Target, a Clp R domain-containing protein from Nocardiopsaceae (possibly one domain of it): MFERFNSDARQAVINASGESERAAHGVVDDVHLLLGLLTEAAGPAAKVLHDHGASLDDLRTRVHGLSVPAAAPPRRGVLRLPRRSDHRPFTRAAKRSLEGALRAAARRRDRSIGGCHVLVALLDTEDGGARRVLADAGVDVQALRTAAEGRLGTAR

Starting minibinder, 67 residues: EEEEEEDDDEEVRRLKRRLFDGMVKYWKRQKKKLGEALAEELRQGLYVTARLLGDKAAERFLAAVEQ

Predicted structure:
Amino acid sequence: MFERFNSDARQAVINASGESERAAHGVVDDVHLLLGLLTEAAGPAAKVLHDHGASLDDLRTRVHGLSVPAAAPPRRGVLRLPRRSDHRPFTRAAKRSLEGALRAAARRRDRSIGGCHVLVALLDTEDGGARRVLADAGVDVQALRTAAEGRLGTAR
Amino acid sequence: EEEEEEDDDEEVRRLKRRLFDGMVKYWKRQKKKLGEALAEELRQGLYVTARLLGDKAAERFLAAVEQ
């Protein structure tokens, strides 16, 4: 079933950690996953977001203004990999967004998980901030969700 | 696996395990194709993804790819 975690979904998760670091946040939250989708500009989720008025620069500004715990202390000497942000914890909302994407792909019998699975899951995560950030930016969240859901079939 | 935040139901645990296994398999295929720097960048990115699955999943990922 999940033989492929598509490149745009993988890159979104990777970029989310960088977006949290850019904001000097201590955690990777669902709003950072949202930004991660946008930084993969060629991805289907980024296109759907852009088509509905979500711009990376505007959403970065809004996310940077959120009250999120400060960055965790640096992990000196524990790094086996040369990365600056590899121990920044994911919030429950971020983890549940990935879980929702997995469930959606399983229910549809999709062979892979793409960025649109992640986007739909972000919009459906009740304890997350992604819906609110988008609504505050003037995005029609219902229309966005419908468009993203319509693209799930192209993740095959 | 109880280390999967203990809140996971059985369905979620199974789906996470399948994603984890796929990521390890993907890494092993890609490291043969990529130059050393790109392979290391990919390994780090997959580690971040494994952290999203759970802290113990991330530890298992490092162990699986260090062979």

Two binder helices cover a site with a hydrophobic middle, including the target's Phe5, Val13, Phe90, Leu98 and Leu102. Charged target residues such as Arg10, Asp86, Lys95, Glu99 and Arg103 surround it. All structures and effects described here are unverified model predictions, not measurements. Changes are made in the binder, and each mutant is compared with the baseline, the best design so far.

## L15F, R18E, Y47M

In helix 1, Leu15 rests on the target's Phe2, Leu102 and Ala106, and Arg18 on its Met1 and Phe2. Tyr47, in helix 2, touches target Leu81. According to the prediction, this mutant binds far worse than the baseline. It has no reliable placement, and the three effects cannot be separated.

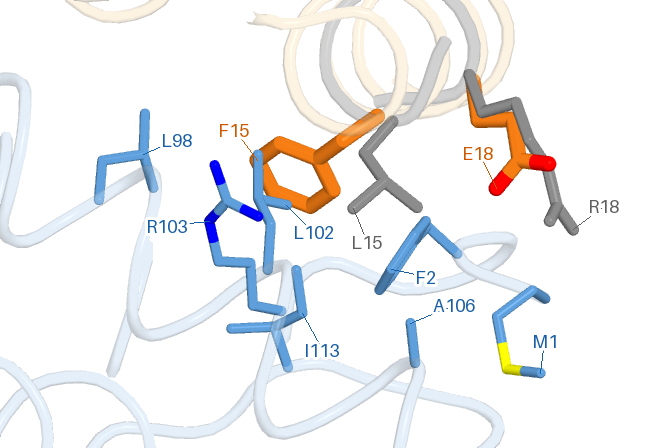
L15F and R18E overlaid on the baseline pose near target Met1, Phe2 and Leu102, with old side chains gray, new ones orange and target residues blue. Each close-up shows one of several predicted models, with close polar atoms joined by dashes; a bond that most other predictions lack is treated as absent in the text.

## R51S

Arg51, in helix 2, hydrogen-bonds to the backbone of target Asp86 and lies against His87 and Phe90. For R51S, we'd expect weaker binding than the baseline's. The pose becomes uncertain, probably because serine is too short to replace those contacts.

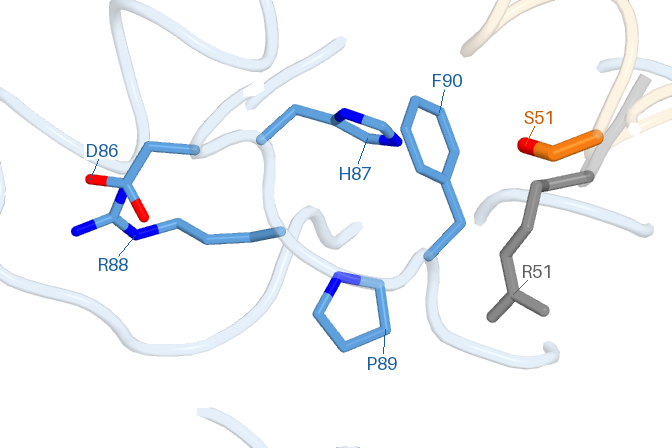
R51S beside target Asp86, His87 and Phe90.

## L15F, R51Q

This mutant changes both Leu15, against target Phe2, Leu102 and Ala106, and Arg51, the partner of the target's Asp86 backbone. With both changes, engagement will likely be severely impaired. No dependable pose emerges. Phenylalanine may crowd its patch, and glutamine lacks arginine's reach and charge.

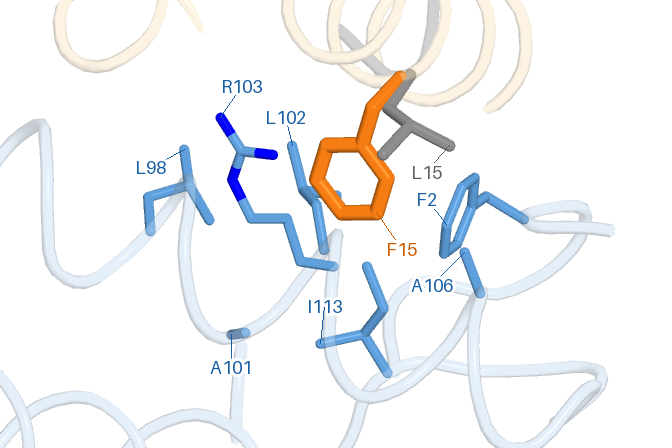
L15F overlaid on the baseline pose near target Phe2, Leu102 and Ala106.

## V48M

Val48, in helix 2, touches target Phe90. Once V48M is in the sequence, predicted affinity is higher. Met48 keeps that contact, and its longer, flexible side chain may fit the ring better. Elsewhere, binder Leu19 and Tyr26 gain target Arg4, while Arg51 loses target His87. V48M joins the baseline.

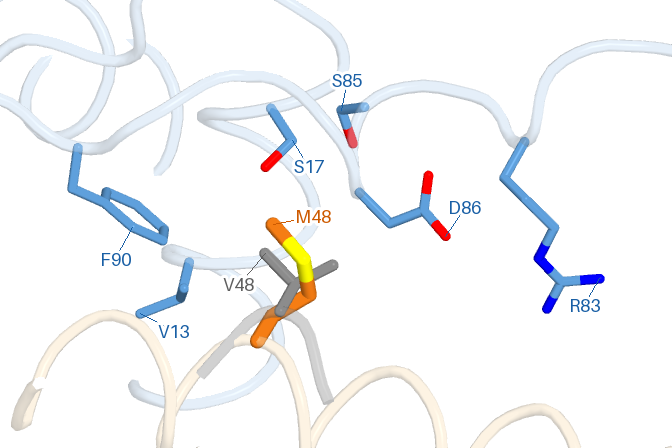
V48M near target Val13, Ser17 and Phe90.

## Y26D, T49F

Tyr26, in helix 1, now rests on target Arg4, and Thr49, in helix 2, on target Phe5. The model has this mutant binding worse than the baseline. Asp26 forms a salt bridge with target Arg10, and Phe49 reaches Phe5, Val13 and Leu98. Binder Met23 also gains target Phe5, but Glu11 loses its salt bridge to target Arg103. The new contacts may not repay that loss and the removal of the tyrosine ring.

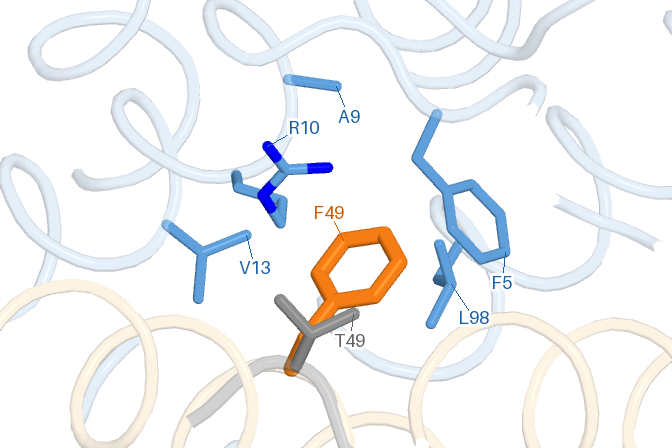
T49F among target Phe5, Val13 and Leu98.

## R18Q, L46R

Arg18 touches target Met1, and Leu46, in helix 2, lies along target Arg10. For this pair, we'd expect much weaker binding. The model cannot settle on a pose. Repulsion between the new Arg46 and target Arg10 is plausible, though R18Q may contribute.

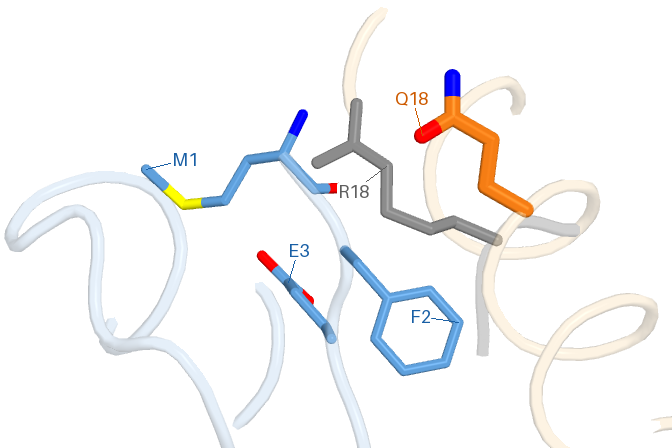
R18Q overlaid on the baseline pose near target Met1, Phe2 and Glu3.

## R43W

Arg43, in helix 2, has no lasting contact with the target. If the binder takes on R43W, engagement will likely be preserved. Tryptophan finds no steady partner either, which probably explains the tolerance. The baseline keeps Arg43.

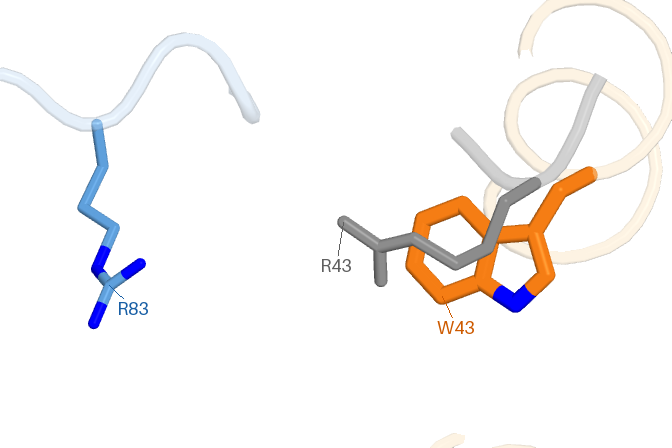
R43W with target Arg83.

## R29K, G45S, T49V

Arg29, in helix 1, makes no steady contact. In helix 2, Gly45 grazes target Ile14 and Thr49 touches target Phe5. With these changes, affinity is predicted to rise. Ser45 hydrogen-bonds to and packs against target Arg10, Val49 touches both Phe5 and Arg10, and Lys29 stays free. The likely benefit is a small polar partner for the arginine's tip beside a nonpolar one for its stem, though neither is tested alone. All three are carried forward.

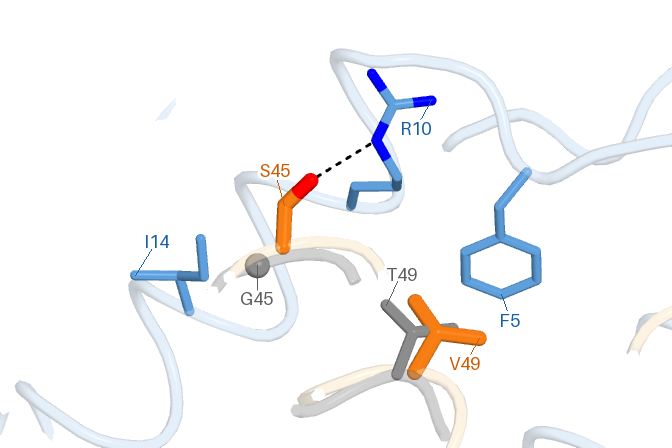
T49V and G45S near target Phe5, Arg10 and Ile14.

## V12L, L52G

Val12, in helix 1, touches target Glu99. Leu52, in helix 2, sits among target Val13, Phe90, Ala94, Lys95 and Leu98. According to the prediction, this mutant binds better than the baseline. Leu12 extends to target Arg103, while Gly52 only brushes Phe90, Lys95 and Leu98. Binder Leu53 gains target Glu99, and Arg18 loses target Phe2. Removing a well-packed leucine might let the helix settle differently, but the contacts do not clearly explain the gain. Both changes are kept.

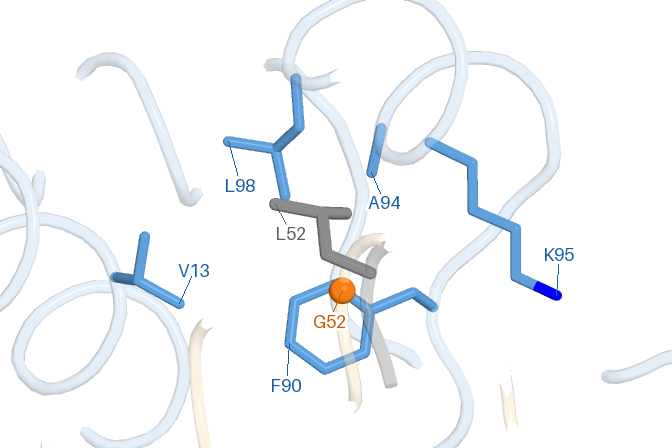
L52G among target Val13, Phe90, Lys95 and Leu98.

## K16E, L42V

Lys16, in helix 1, forms a salt bridge with target Glu99, while Leu42, in helix 2, just reaches target Arg10. Here we'd expect far weaker binding than the baseline's. No pose is trustworthy. The charge reversal is the likelier cause, since it sets two carboxylates together.

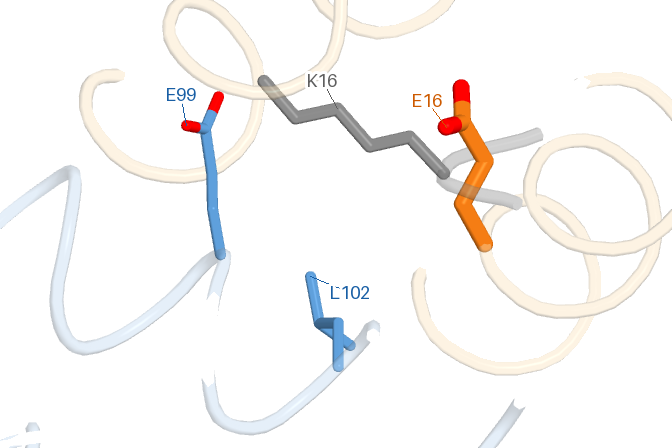
K16E beside target Glu99 and Leu102.

## G22A

Gly22, in helix 1, grazes target Glu3. With G22A, engagement will likely stay about the same. The new methyl group rests on Glu3, apparently adding too little to matter. The baseline keeps glycine.

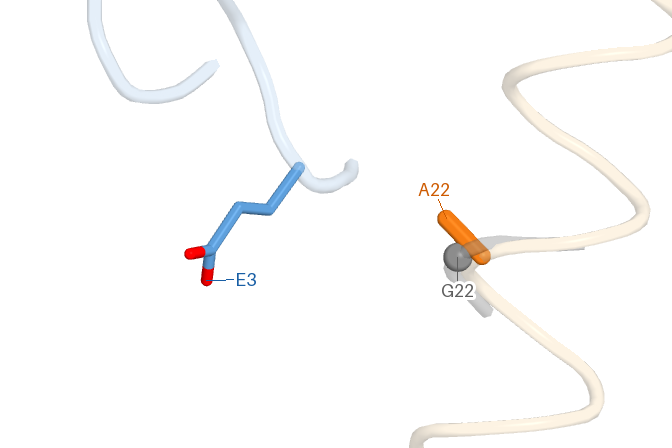
G22A beside target Glu3.

## Y47M, L53K, K56N

Tyr47 now skims target Asp86, and Leu53, late in helix 2, packs against target Leu98 and Glu99. Lys56, in the following loop, has no steady partner. Once these changes are in, predicted affinity is much lower. The binder's position is unresolved. Placing a charge against hydrophobic Leu98 is one possible cause.

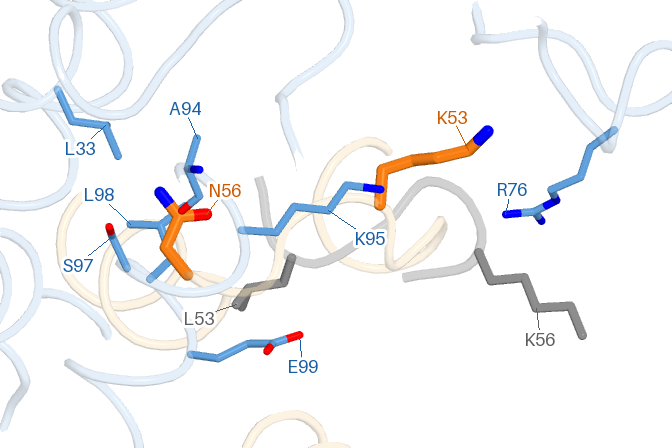
L53K and K56N overlaid on the baseline pose near target Lys95, Leu98 and Glu99.

## L42E, V49L, D55W

Leu42 lightly touches target Arg10, Val49 sits against target Phe5 and Arg10, and loop residue Asp55 has no stable contact. The model has this mutant binding far worse. It yields no convincing pose. Leucine may fit poorly at 49, but the other two changes could also be responsible.

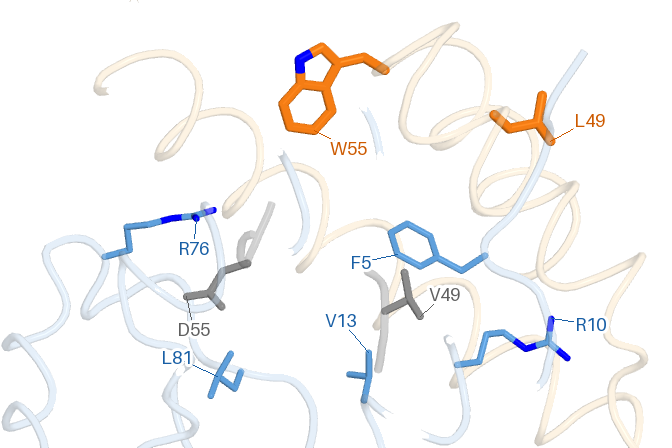
V49L and D55W overlaid on the baseline pose with target Phe5, Arg10 and Arg76.

## Q44H, K56G, E66F

Gln44, in helix 2, now skims target Asp86, while Lys56 and Glu66 lie outside the helices without steady partners. For this mutant, we'd expect stronger binding. His44 packs on target Ile14, and Gly56 and Phe66 make no lasting contact. Binder Asp55 gains a salt bridge with target Lys95, although it also nears the like-charged Glu99. Leu15 loses target Phe2, and Leu53 loses target Glu99. The histidine contact and a more flexible loop may both help. All three changes enter the baseline.

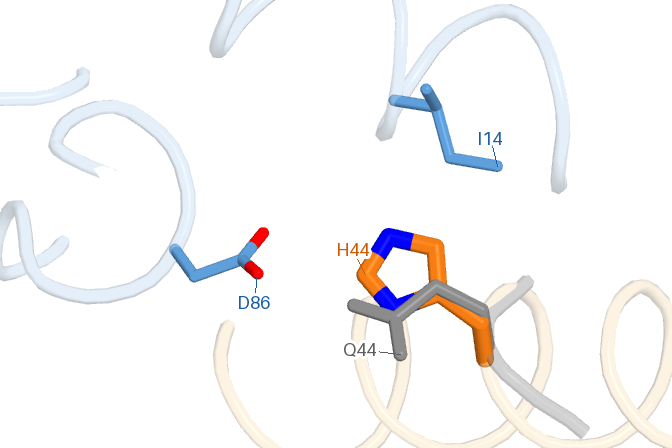
Q44H with target Ile14 and Asp86.

## K16P, L19D, R51K

Lys16 pairs with target Glu99 near the like-charged Lys95, and Leu19, also in helix 1, packs on target Arg4 and Phe5. Arg51 hydrogen-bonds to the target backbone at Asp86 and Arg88 and touches His87 and Phe90. With these changes, engagement will likely be greatly impaired. The pose is indeterminate, and each change is suspect: proline disrupts helices, aspartate suits an aromatic neighbor poorly, and lysine lacks arginine's broad hydrogen-bonding head.

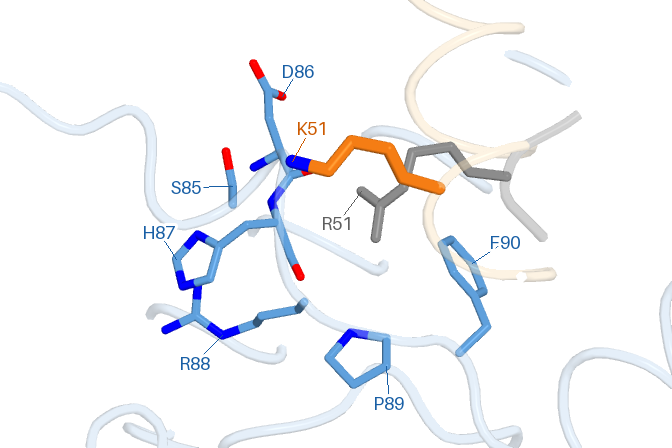
R51K overlaid on the baseline pose near target Asp86, Arg88 and Phe90.

## S45F, Y47H, V49M

Ser45 hydrogen-bonds to target Arg10, Tyr47 skims target Asp86, and Val49 touches target Phe5 and Arg10. Once all three are replaced, affinity is predicted to fall sharply. No reliable arrangement appears. Phe45 cannot supply serine's hydrogen bond, and two enlarged side chains may crowd Arg10.

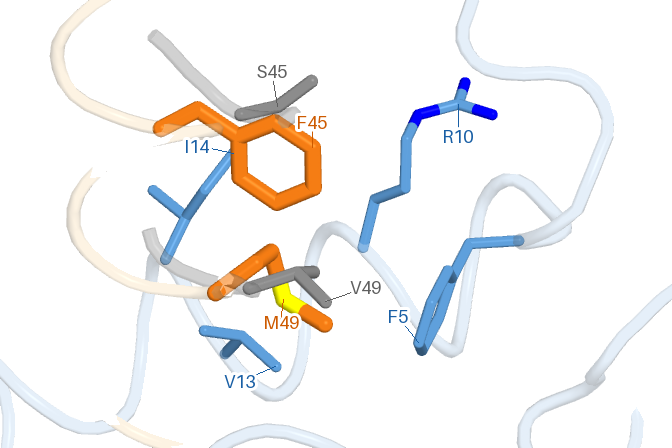
V49M and S45F near target Phe5, Arg10 and Ile14.

## S45N

Here only Ser45, the hydrogen-bond partner of target Arg10, changes. According to the prediction, S45N binds worse than the baseline. Asn45 loses Arg10 and touches target Ile14 instead, suggesting that polarity is not enough without serine's size and geometry.

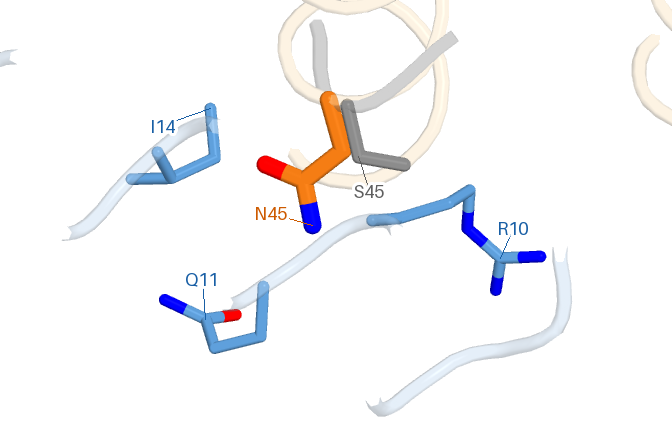
S45N near target Arg10, Gln11 and Ile14.

## S45Y

Tyrosine replaces the same serine against target Arg10. For S45Y, we'd expect far weaker binding. The model finds no credible pose. Tyrosine retains a hydroxyl, but its ring probably carries it too far out and crowds the interface.

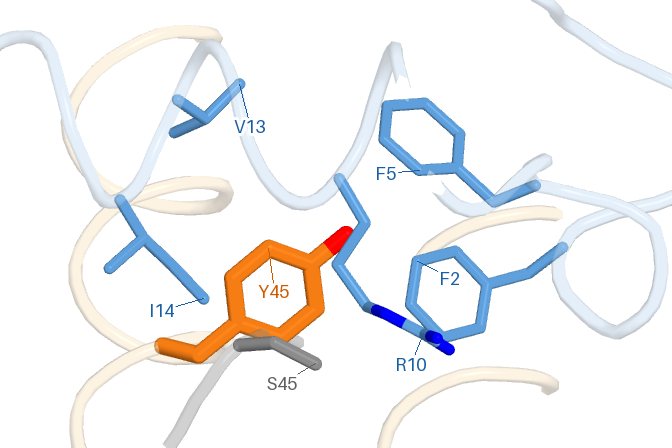
S45Y among target Phe5, Arg10, Val13 and Ile14.

## What the predictions favor

The best design overall is the Q44H, K56G, E66F mutant, which also carries V12L, R29K, G45S, V48M, T49V and L52G. It has a confidently modelled interface and is predicted to bind far better than the start.

Final sequence: EEEEEEDDDEELRRLKRRLFDGMVKYWKKQKKKLGEALAEELRHSLYMVARGLGDGAAERFLAAVFQ

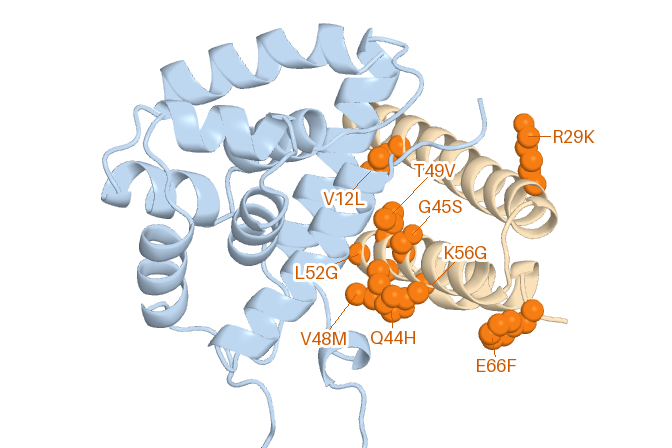
The final complex, with the target pale blue, the binder pale orange and side chains that differ from the start as orange spheres.

In helix 2, the predictions favor a small hydrogen-bonding serine at 45, with Leu46 and Val49 completing the packing around target Arg10. They also favor a flexible, hydrophobic methionine at 48 against target Ile14 and Phe90, and a long arginine at 51 to reach the backbone of target Asp86 and Arg88. Binder His44 covers target Ile14, Leu53 covers target Leu98, and loop Asp55 pairs with target Lys95.

In helix 1, the favored design puts leucines at 12, 15 and 19, along the target's Glu99–Ala106 stretch and its Arg4 and Phe5. Binder Tyr26 rests on target Phe2, and a positive Lys16 faces target Glu99.

Single changes argue against enlarging Ser45 or shortening Arg51 to serine. Combined changes suggest, less firmly, avoiding bulk at 15 and 49, negative charge at 16 and 19, proline in helix 1, and positive charge at 46 and 53. Positions 22 and 43 tolerate the changes tried, with no predicted gain.